# Mutating a minibinder against a MarR family regulator

The binder covered a mostly helical surface of its target, a MarR family winged helix-turn-helix transcriptional regulator from Alphaproteobacteria. The site combined a hydrophobic patch, neighboring loops and several acidic side chains.

Target sequence: MTELSSTDAASYRQVTDICKAPDMSNEQAASRIGDPYATIGFALKQAQQALRTRLDFGLREIGLTTSQYAVLASLEAETGASNAVLARRAFVTPQSMQAILVGLERAGFIARTAHPEHRRVQRTELTASGRGVLEMASGIVADAEARVRNAAAPLDTLEVTAMLLRLAKALR

Starting 84-residue binder: SAEERRRRERELARLIRRFVRLMKRFFKYLKEGIPGNREKMKALLAKLKKVLKRMKKVAKGYKELQKMRRFYVRVYKKMKKKLQ

In silico complex, binder last:
């Protein structure tokens, strides 16, 4: 998958030249409006996949998955967050979240405790070990973010971030 | 005992924070490049090894604390291999 992103820019112009067919149905005519490599949507997919691949590689150096990092980071942001909140913040399904939490608990990174007033309610909190691994992982993630900022230059990265967040809200 | 376990857990937490600080300095040198930083990185690995030895002593007899240490041993071994 990552091979596509490095060659797409060089191939883009050639694909555009090929797509000059004149006799098309209404649906085919509508699709000709947008070269798929020129759309914001396709660019977002390419950038997200590249970022995910870099994070996966970097976090693997300390034996952590990107999904594990996302859950640990979400717990630091909100101690005792419910499984549903954690899943949304980490961009994983509730089913995947269950498996991730089991693995994190077995590794000693989290602890699950009963709520003092409601035994059925469980709280998930970082252990000292979990906070340590999260701090190391956050440095690796910050390096990837720095690379994103360098690639966006000279654009104002605050404006780019704000634009991306507006897209996410509009597409909900 | 629960009190002794909590005391050791606090000590282990302090050692983990020290490990992380030292390892972050190691990552900084690794990013800058190994040839010019090799001796500094070796010195950091020696300090990290000493911290791991102290963690082992603190965690002795307490399986959950030993589990917390094992991750940091794995990170240490992986980083040591990068200097080979």
């Amino acid at each position: 998958m990552t091979e596509l992103s490095s060659t797409d820019a060089a191939s883009y112009r050639q694909v555009t030249d090929i797509c000059k067919a004149p006799d098309m149905s209404n649906e085919q005519a509508a699709s000709r409006i947008g070269d798929p490599y020129a759309t914001i949507g396709f660019a977002l997919k390419q950038a997200q996949q590249a970022l995910r691949t870099r994070l996966d590689f970097g976090l693997r150096e300390i034996g952590l998955t990107t999904s594990q990092y996302a859950v640990l980071a979400s717990l630091e942001a909100e101690t005792g967050a419910s499984n549903a909140v954690l899943a949304r913040r980490a961009f994983v399904t509730p089913q995947s979240m269950q498996a991730i939490l089991v693995g994190l608990e077995r590794a000693g990174f989290i602890a699950r405790t009963a709520h003092p007033e409601h035994r059925r309610v469980q709280r998930t909190e970082l252990t000292a070990s979990g906070r340590g691994v999260l701090e190391m992982a956050s440095g690796i993630v910050a390096d990837a973010e720095a690379r994103v900022r360098n690639a966006a230059a000279p654009l104002d990265t605050l404006e780019v971030t704000a634009m991306l967040l507006r897209l996410a809200k509009a597409l909900r | 005992s629960a009190e002794e376990r909590r005391r050791r857990e606090r000590e282990l937490a302090r050692l983990i924070r020290r490990f992380v600080r030292l390892m972050k300095r190691f990552f900084k040198y690794l990013k800058e490049g190994i040839p010019g930083n090799r001796e500094k990185m070796k010195a950091l690995l020696a300090k990290l090894k000493k911290v791991l030895k102290r963690m082992k002593k603190v965690a002795k007899g307490y399986k959950e604390l030993q589990k917390m240490r094992r991750f940091y041993v794995r990170v240490y071994k992986k980083m040591k291999k990068k200097l080979q």

Binder helices 1 and 3 lay across target I62, F109, V133 and M136, with lysines reaching target E61, E135 and D143. All structures and binding effects here were computed, not measured. Each candidate was a mutation of the parent, meaning the best binder up to that point.

## 1. K40A

K40, on binder helix 2, had no persistent contact with the target. Following K40A, predicted binding was enhanced, and this candidate became the parent.

A40 made no lasting contact either, so the interface did not explain the gain. Alanine's preference for helices may have helped.

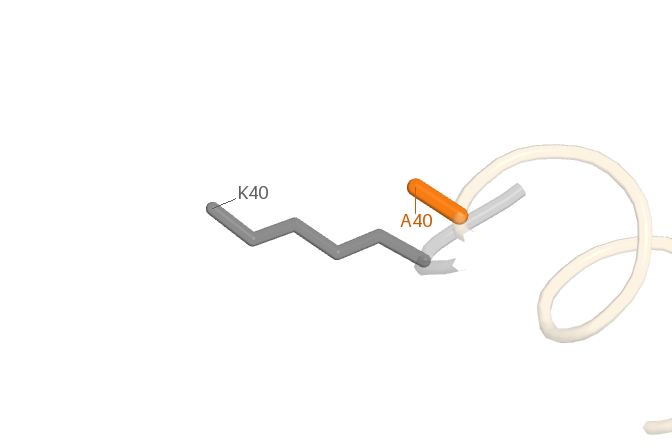
K40A, with the old side chain gray and the new one orange; target residues, otherwise blue, are too distant to appear. Only one of the repeated predictions is pictured each time, with dashes for its possible hydrogen bonds; only those that persist from model to model count as bonds in the text.

## 2. Y72H

Y72, on binder helix 3, hydrogen-bonded to the backbone of target S129 and V133 and rested against S129, G132 and M136. The takeaway for Y72H: predicted binding deteriorated sharply, and the parent stayed.

The variant could not be placed reliably on the target. Histidine was probably too short to reproduce tyrosine's backbone bonds.

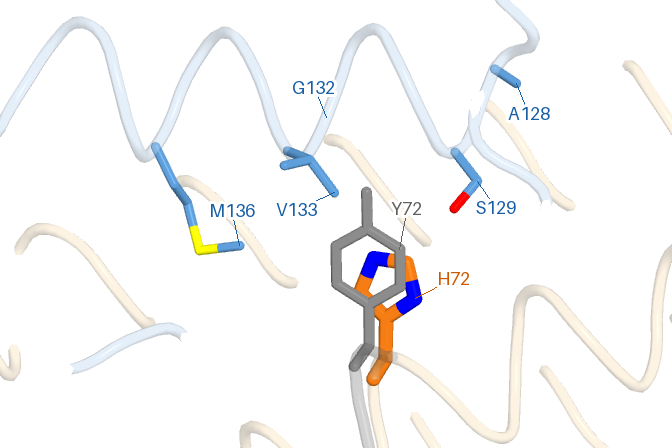
Y72H overlaid on the parent's pose, with target A128, S129, G132, V133 and M136.

## 3. M23W

M23, on binder helix 1, touched target M136. According to the prediction, the M23W variant bound better than the parent, so the mutation was carried forward.

W23 kept M136 and also reached target I62 and I140. Binder F27 gained I140 too, while the backbone of binder M68 lost a hydrogen bond to target S129. The broad indole likely covered the hydrophobic patch more fully.

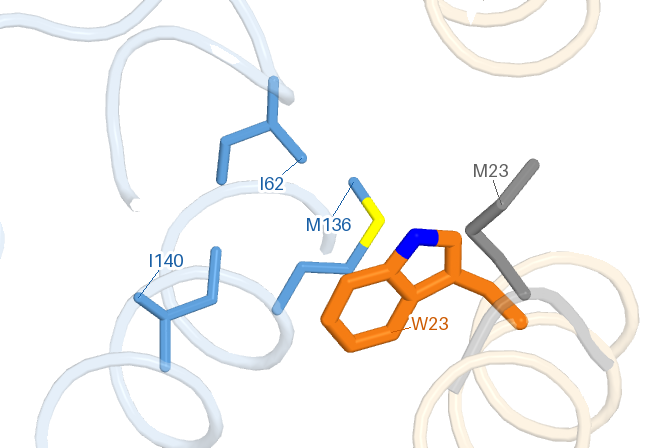
M23W beside target I62, M136 and I140.

## 4. F27M

F27, on binder helix 1, leaned on target I140. With F27M present, the binder's modelled hold stayed about the same, and the mutation was not kept.

M27 had no stable partner, and binder K31 and K78 lost packing against target D143 and E61, respectively. The bond from binder M68 to target S129 returned, perhaps compensating.

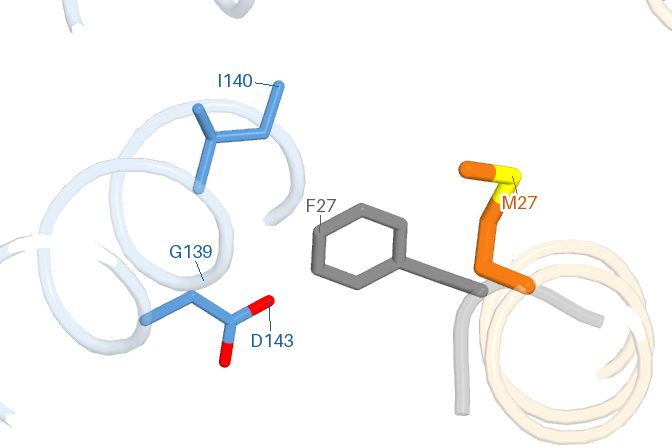
F27M near target G139, I140 and D143.

## 5. K31R

K31, on binder helix 1, lay against target D143 and formed a salt bridge with it. Honestly, the K31R mutant looked like a wash in the prediction, so lysine stayed.

R31 made the same contacts, suggesting that either positive side chain suited this aspartate.

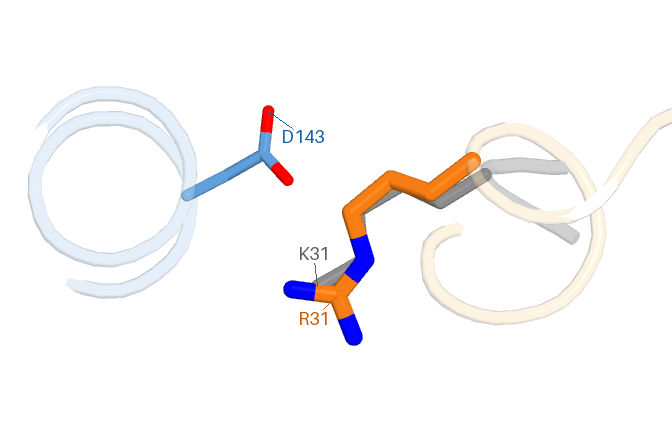
K31R with target D143.

## 6. M68W

M68, on binder helix 3, contacted target T127 and S129. Under M68W, computed binding was better, and the mutation joined K40A and M23W in the parent.

W68 retained both partners, added target G108 and A128, and hydrogen-bonded to the G108 backbone, although binder K67 lost target A107. Tryptophan probably suited this spot by offering a wide face plus an NH for a loop carbonyl.

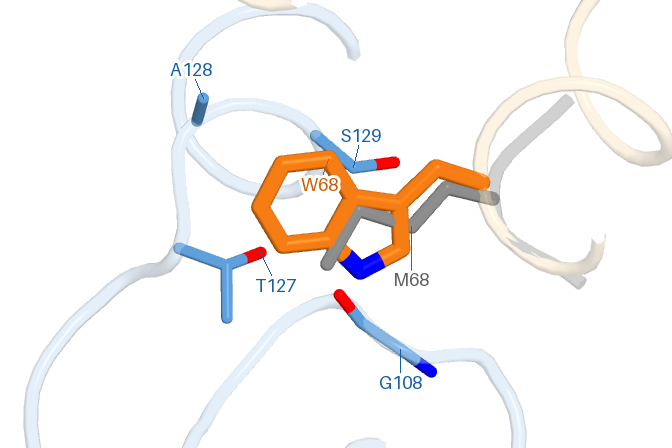
M68W among target G108, T127, A128 and S129.

## 7. I16S

I16, on binder helix 1, sat against target A128 and S129. Following I16S, predicted binding was greatly reduced, and the candidate was dropped.

S16 made no lasting contact. Binder F19 picked up target M136, but binder F27 lost target D143, binder F71 lost target I62, and binder Y72 lost its bond to target S129. Small, polar serine apparently removed support for the wider interface.

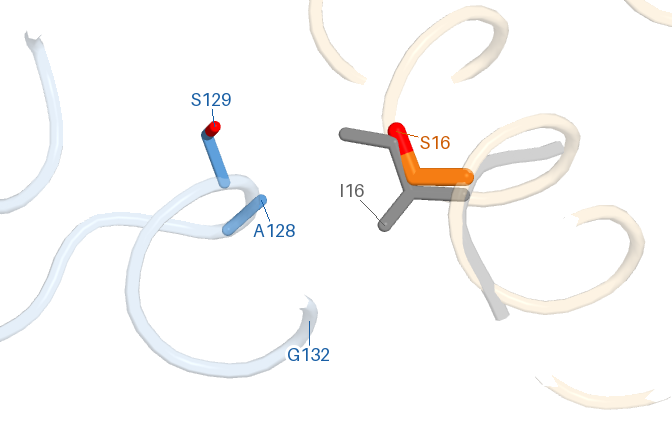
I16S near target A128, S129 and G132.

## 8. F27Y

In this parent, binder F27 touched target I140 and D143. The takeaway for F27Y: predicted binding held steady, and phenylalanine stayed.

Y27 kept only I140. Binder K67 and K78 lost their backbone bonds to target R106 and R60, and K78 also left target E61. The added hydroxyl seemed to offer nothing useful.

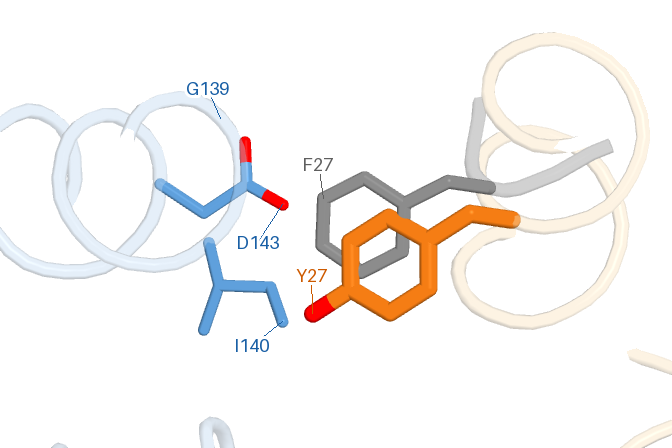
F27Y beside target G139, I140 and D143.

## 9. Y72H

Binder Y72 still bonded to the backbone of target S129 and V133 and touched S129 and M136. According to the prediction, the Y72H variant bound far worse than the parent and was discarded.

Again, no trustworthy binding pose emerged. The added tryptophans apparently could not make up for losing this tyrosine.

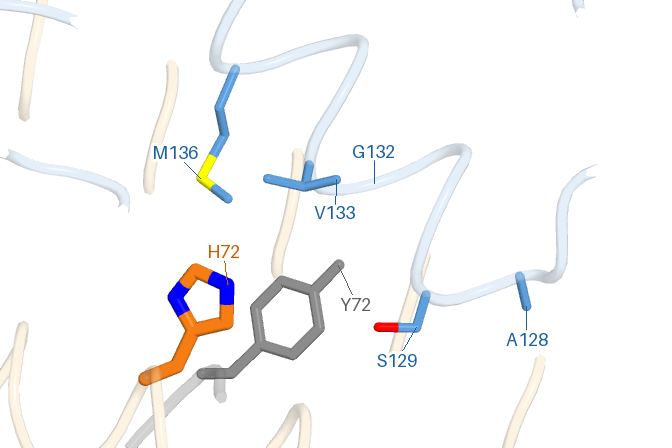
Y72H superimposed on the parent's pose, with target A128, S129, G132, V133 and M136.

## 10. F71S

F71, on binder helix 3, nestled against target I62, F109, V133 and M136. With F71S in place, the binder's grip was predicted to hold, and the parent was unchanged.

S71 touched only F109. Binder K67 traded its bond to target R106 for contact with A107 and G108, binder Y72 gained target G132, and binder I16 lost target A128. These shifts may have offset the missing ring, though the contacts did not clearly explain such tolerance.

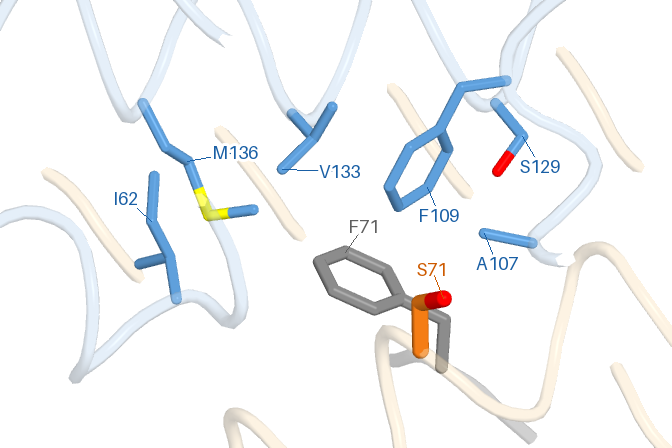
F71S with target I62, A107, F109, S129, V133 and M136.

## 11. V20I

V20, on binder helix 1, met target G132, E135 and M136. Honestly, the V20I mutant looked like a step backward in the prediction, so valine stayed.

I20 kept those partners, but binder I16, F27 and K67 lost interactions with target A128, D143 and R106, respectively. The extra carbon may have wedged the helices slightly apart.

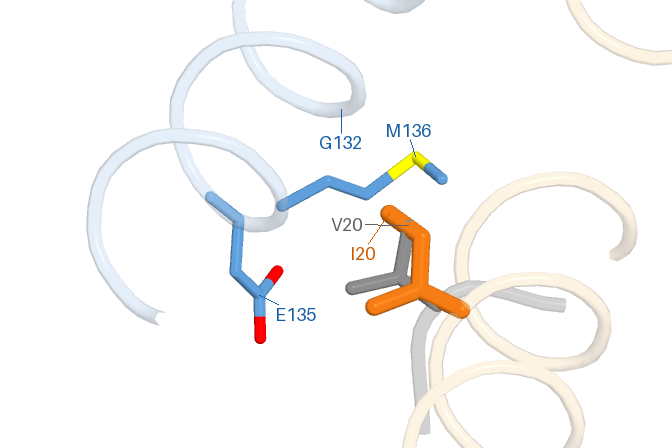
V20I against target G132, E135 and M136.

## 12. F71V

Binder F71 spanned target I62, F109, V133 and M136. Under F71V, computed binding was essentially unaffected, and the parent was retained.

V71 kept F109 and V133. Binder K67 again shifted from target R106 to A107 and G108, while binder W68 exchanged its hydrogen bond to target G108 for one from its own backbone to target S129. As with serine, the neighbors seemed to accommodate a smaller residue.

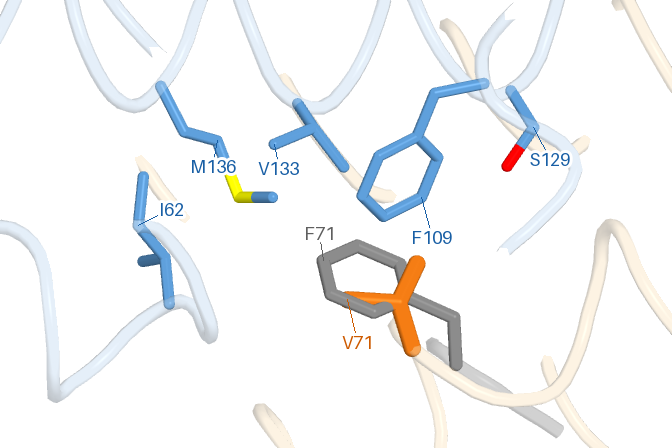
F71V with target I62, F109, S129, V133 and M136.

## 13. E64F

E64, on binder helix 3, only grazed target G108. Following E64F, predicted binding was effectively unaltered, and the mutation was left behind.

F64 found no consistent partner. Binder K67 gained target A107, and binder I16 lost target A128. This position was probably too peripheral to bury a ring.

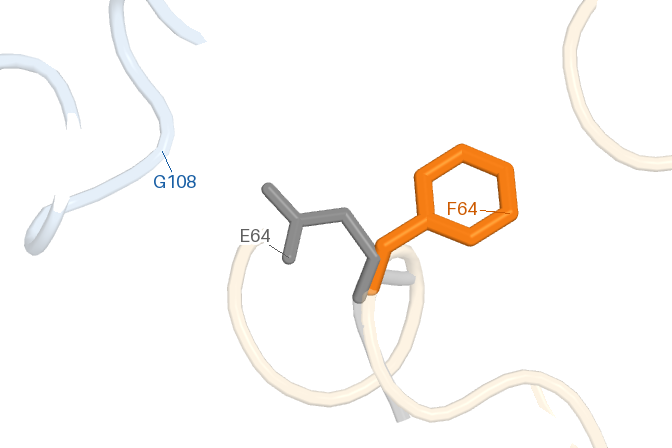
E64F near target G108.

## 14. K78T

K78, on binder helix 3, hydrogen-bonded to the backbone of target R60 and touched E61. The takeaway for K78T: modelled binding held steady, so the parent stood.

The shorter T78 kept E61 but lost the hydrogen bond, which suggested that the bond contributed little.

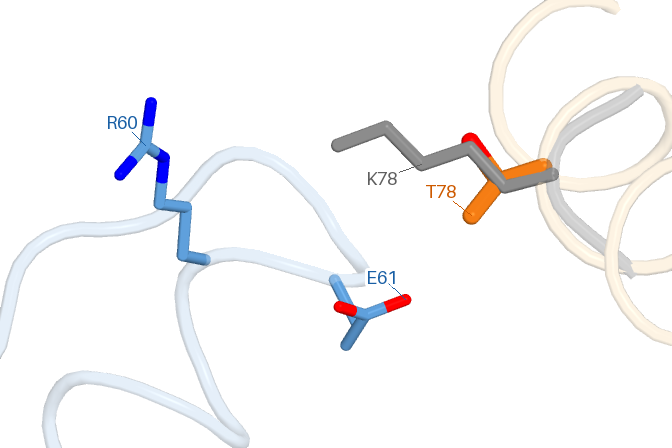
K78T beside target R60 and E61.

## 15. K31R

With W68 now in the parent, binder K31 still touched target D143 and formed its salt bridge. According to the prediction, the K31R variant bound about as well as the parent, and it was not adopted.

Arginine again preserved both interactions, so charge plausibly mattered more than shape.

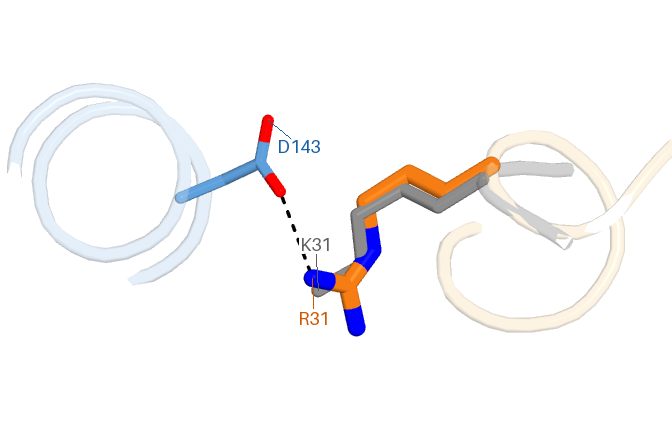
K31R facing target D143.

## 16. V20A

Binder V20 rested on target G132, E135 and M136. With V20A present, the binder's hold was expected to stay much the same, and valine remained.

A20 touched only E135, but binder F19 reached target M136, and binder K24 reached target M136 and G139. Neighbors could apparently fill a gap here more easily than make room for isoleucine.

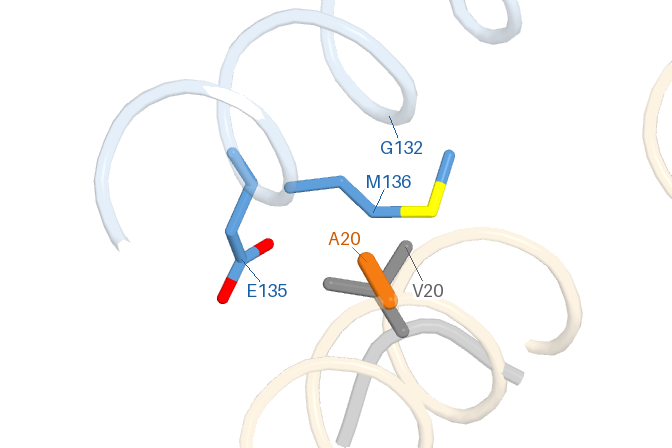
V20A opposite target G132, E135 and M136.

## 17. W23L

Binder W23 covered target I62, M136 and I140. Honestly, the W23L mutant looked like a setback for predicted binding, and tryptophan stayed.

L23 reached only M136, as methionine had. Binder I16, F27 and K67 also lost interactions with target A128, D143 and R106, respectively. Hydrophobicity without tryptophan's reach seemed insufficient.

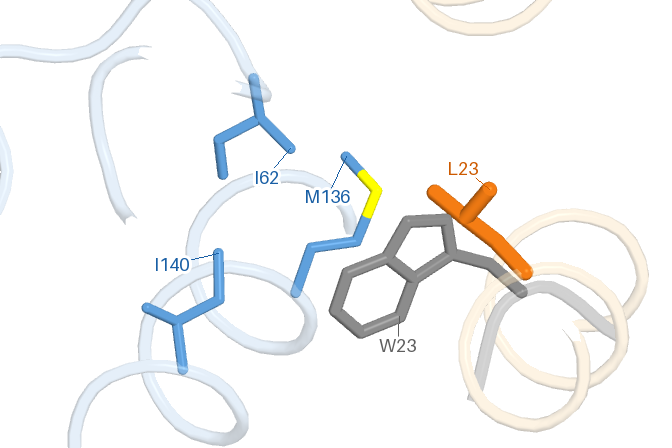
W23L with target I62, M136 and I140.

## What the predictions favored

The best design was candidate 6, carrying K40A, M23W and M68W. It was predicted to bind far better than the starting design, with a confidently modelled interface.

Final sequence: SAEERRRRERELARLIRRFVRLWKRFFKYLKEGIPGNREAMKALLAKLKKVLKRMKKVAKGYKELQKWRRFYVRVYKKMKKKLQ

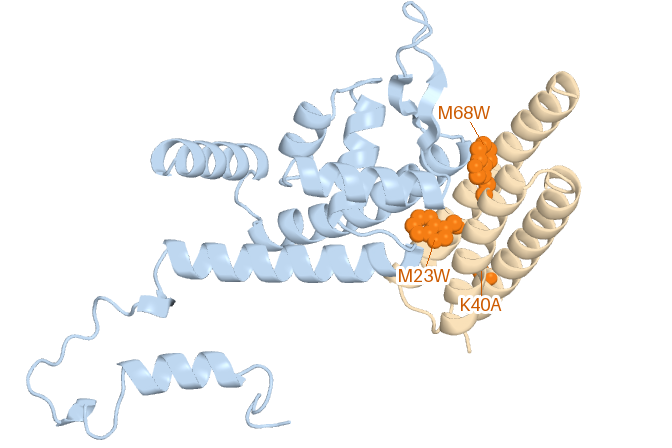
The final complex, with the target pale blue, the binder pale orange and the mutated side chains as orange spheres.

The predictions favored an interface carried by binder positions 16, 23, 68 and 72. Isoleucine at 16 covered target A128 and S129, and tryptophan at 23 spanned target I62, M136 and I140. Tryptophan at 68 and tyrosine at 72 combined aromatic packing with hydrogen bonds to the target backbone. Away from the interface, alanine was favored at binder position 40.

Binder position 20 suited a small residue, either valine or alanine, and position 31 accepted lysine or arginine opposite target D143. Binder positions 27, 64, 71 and 78 tolerated the mutations tried without benefiting. Binder K24 and K82 formed salt bridges with target E135 and E61, but their importance went untested.

The changes to avoid, according to the predictions, were histidine at 72 and serine at 16 above all, followed by extra bulk at 20 and a smaller hydrophobic side chain at 23.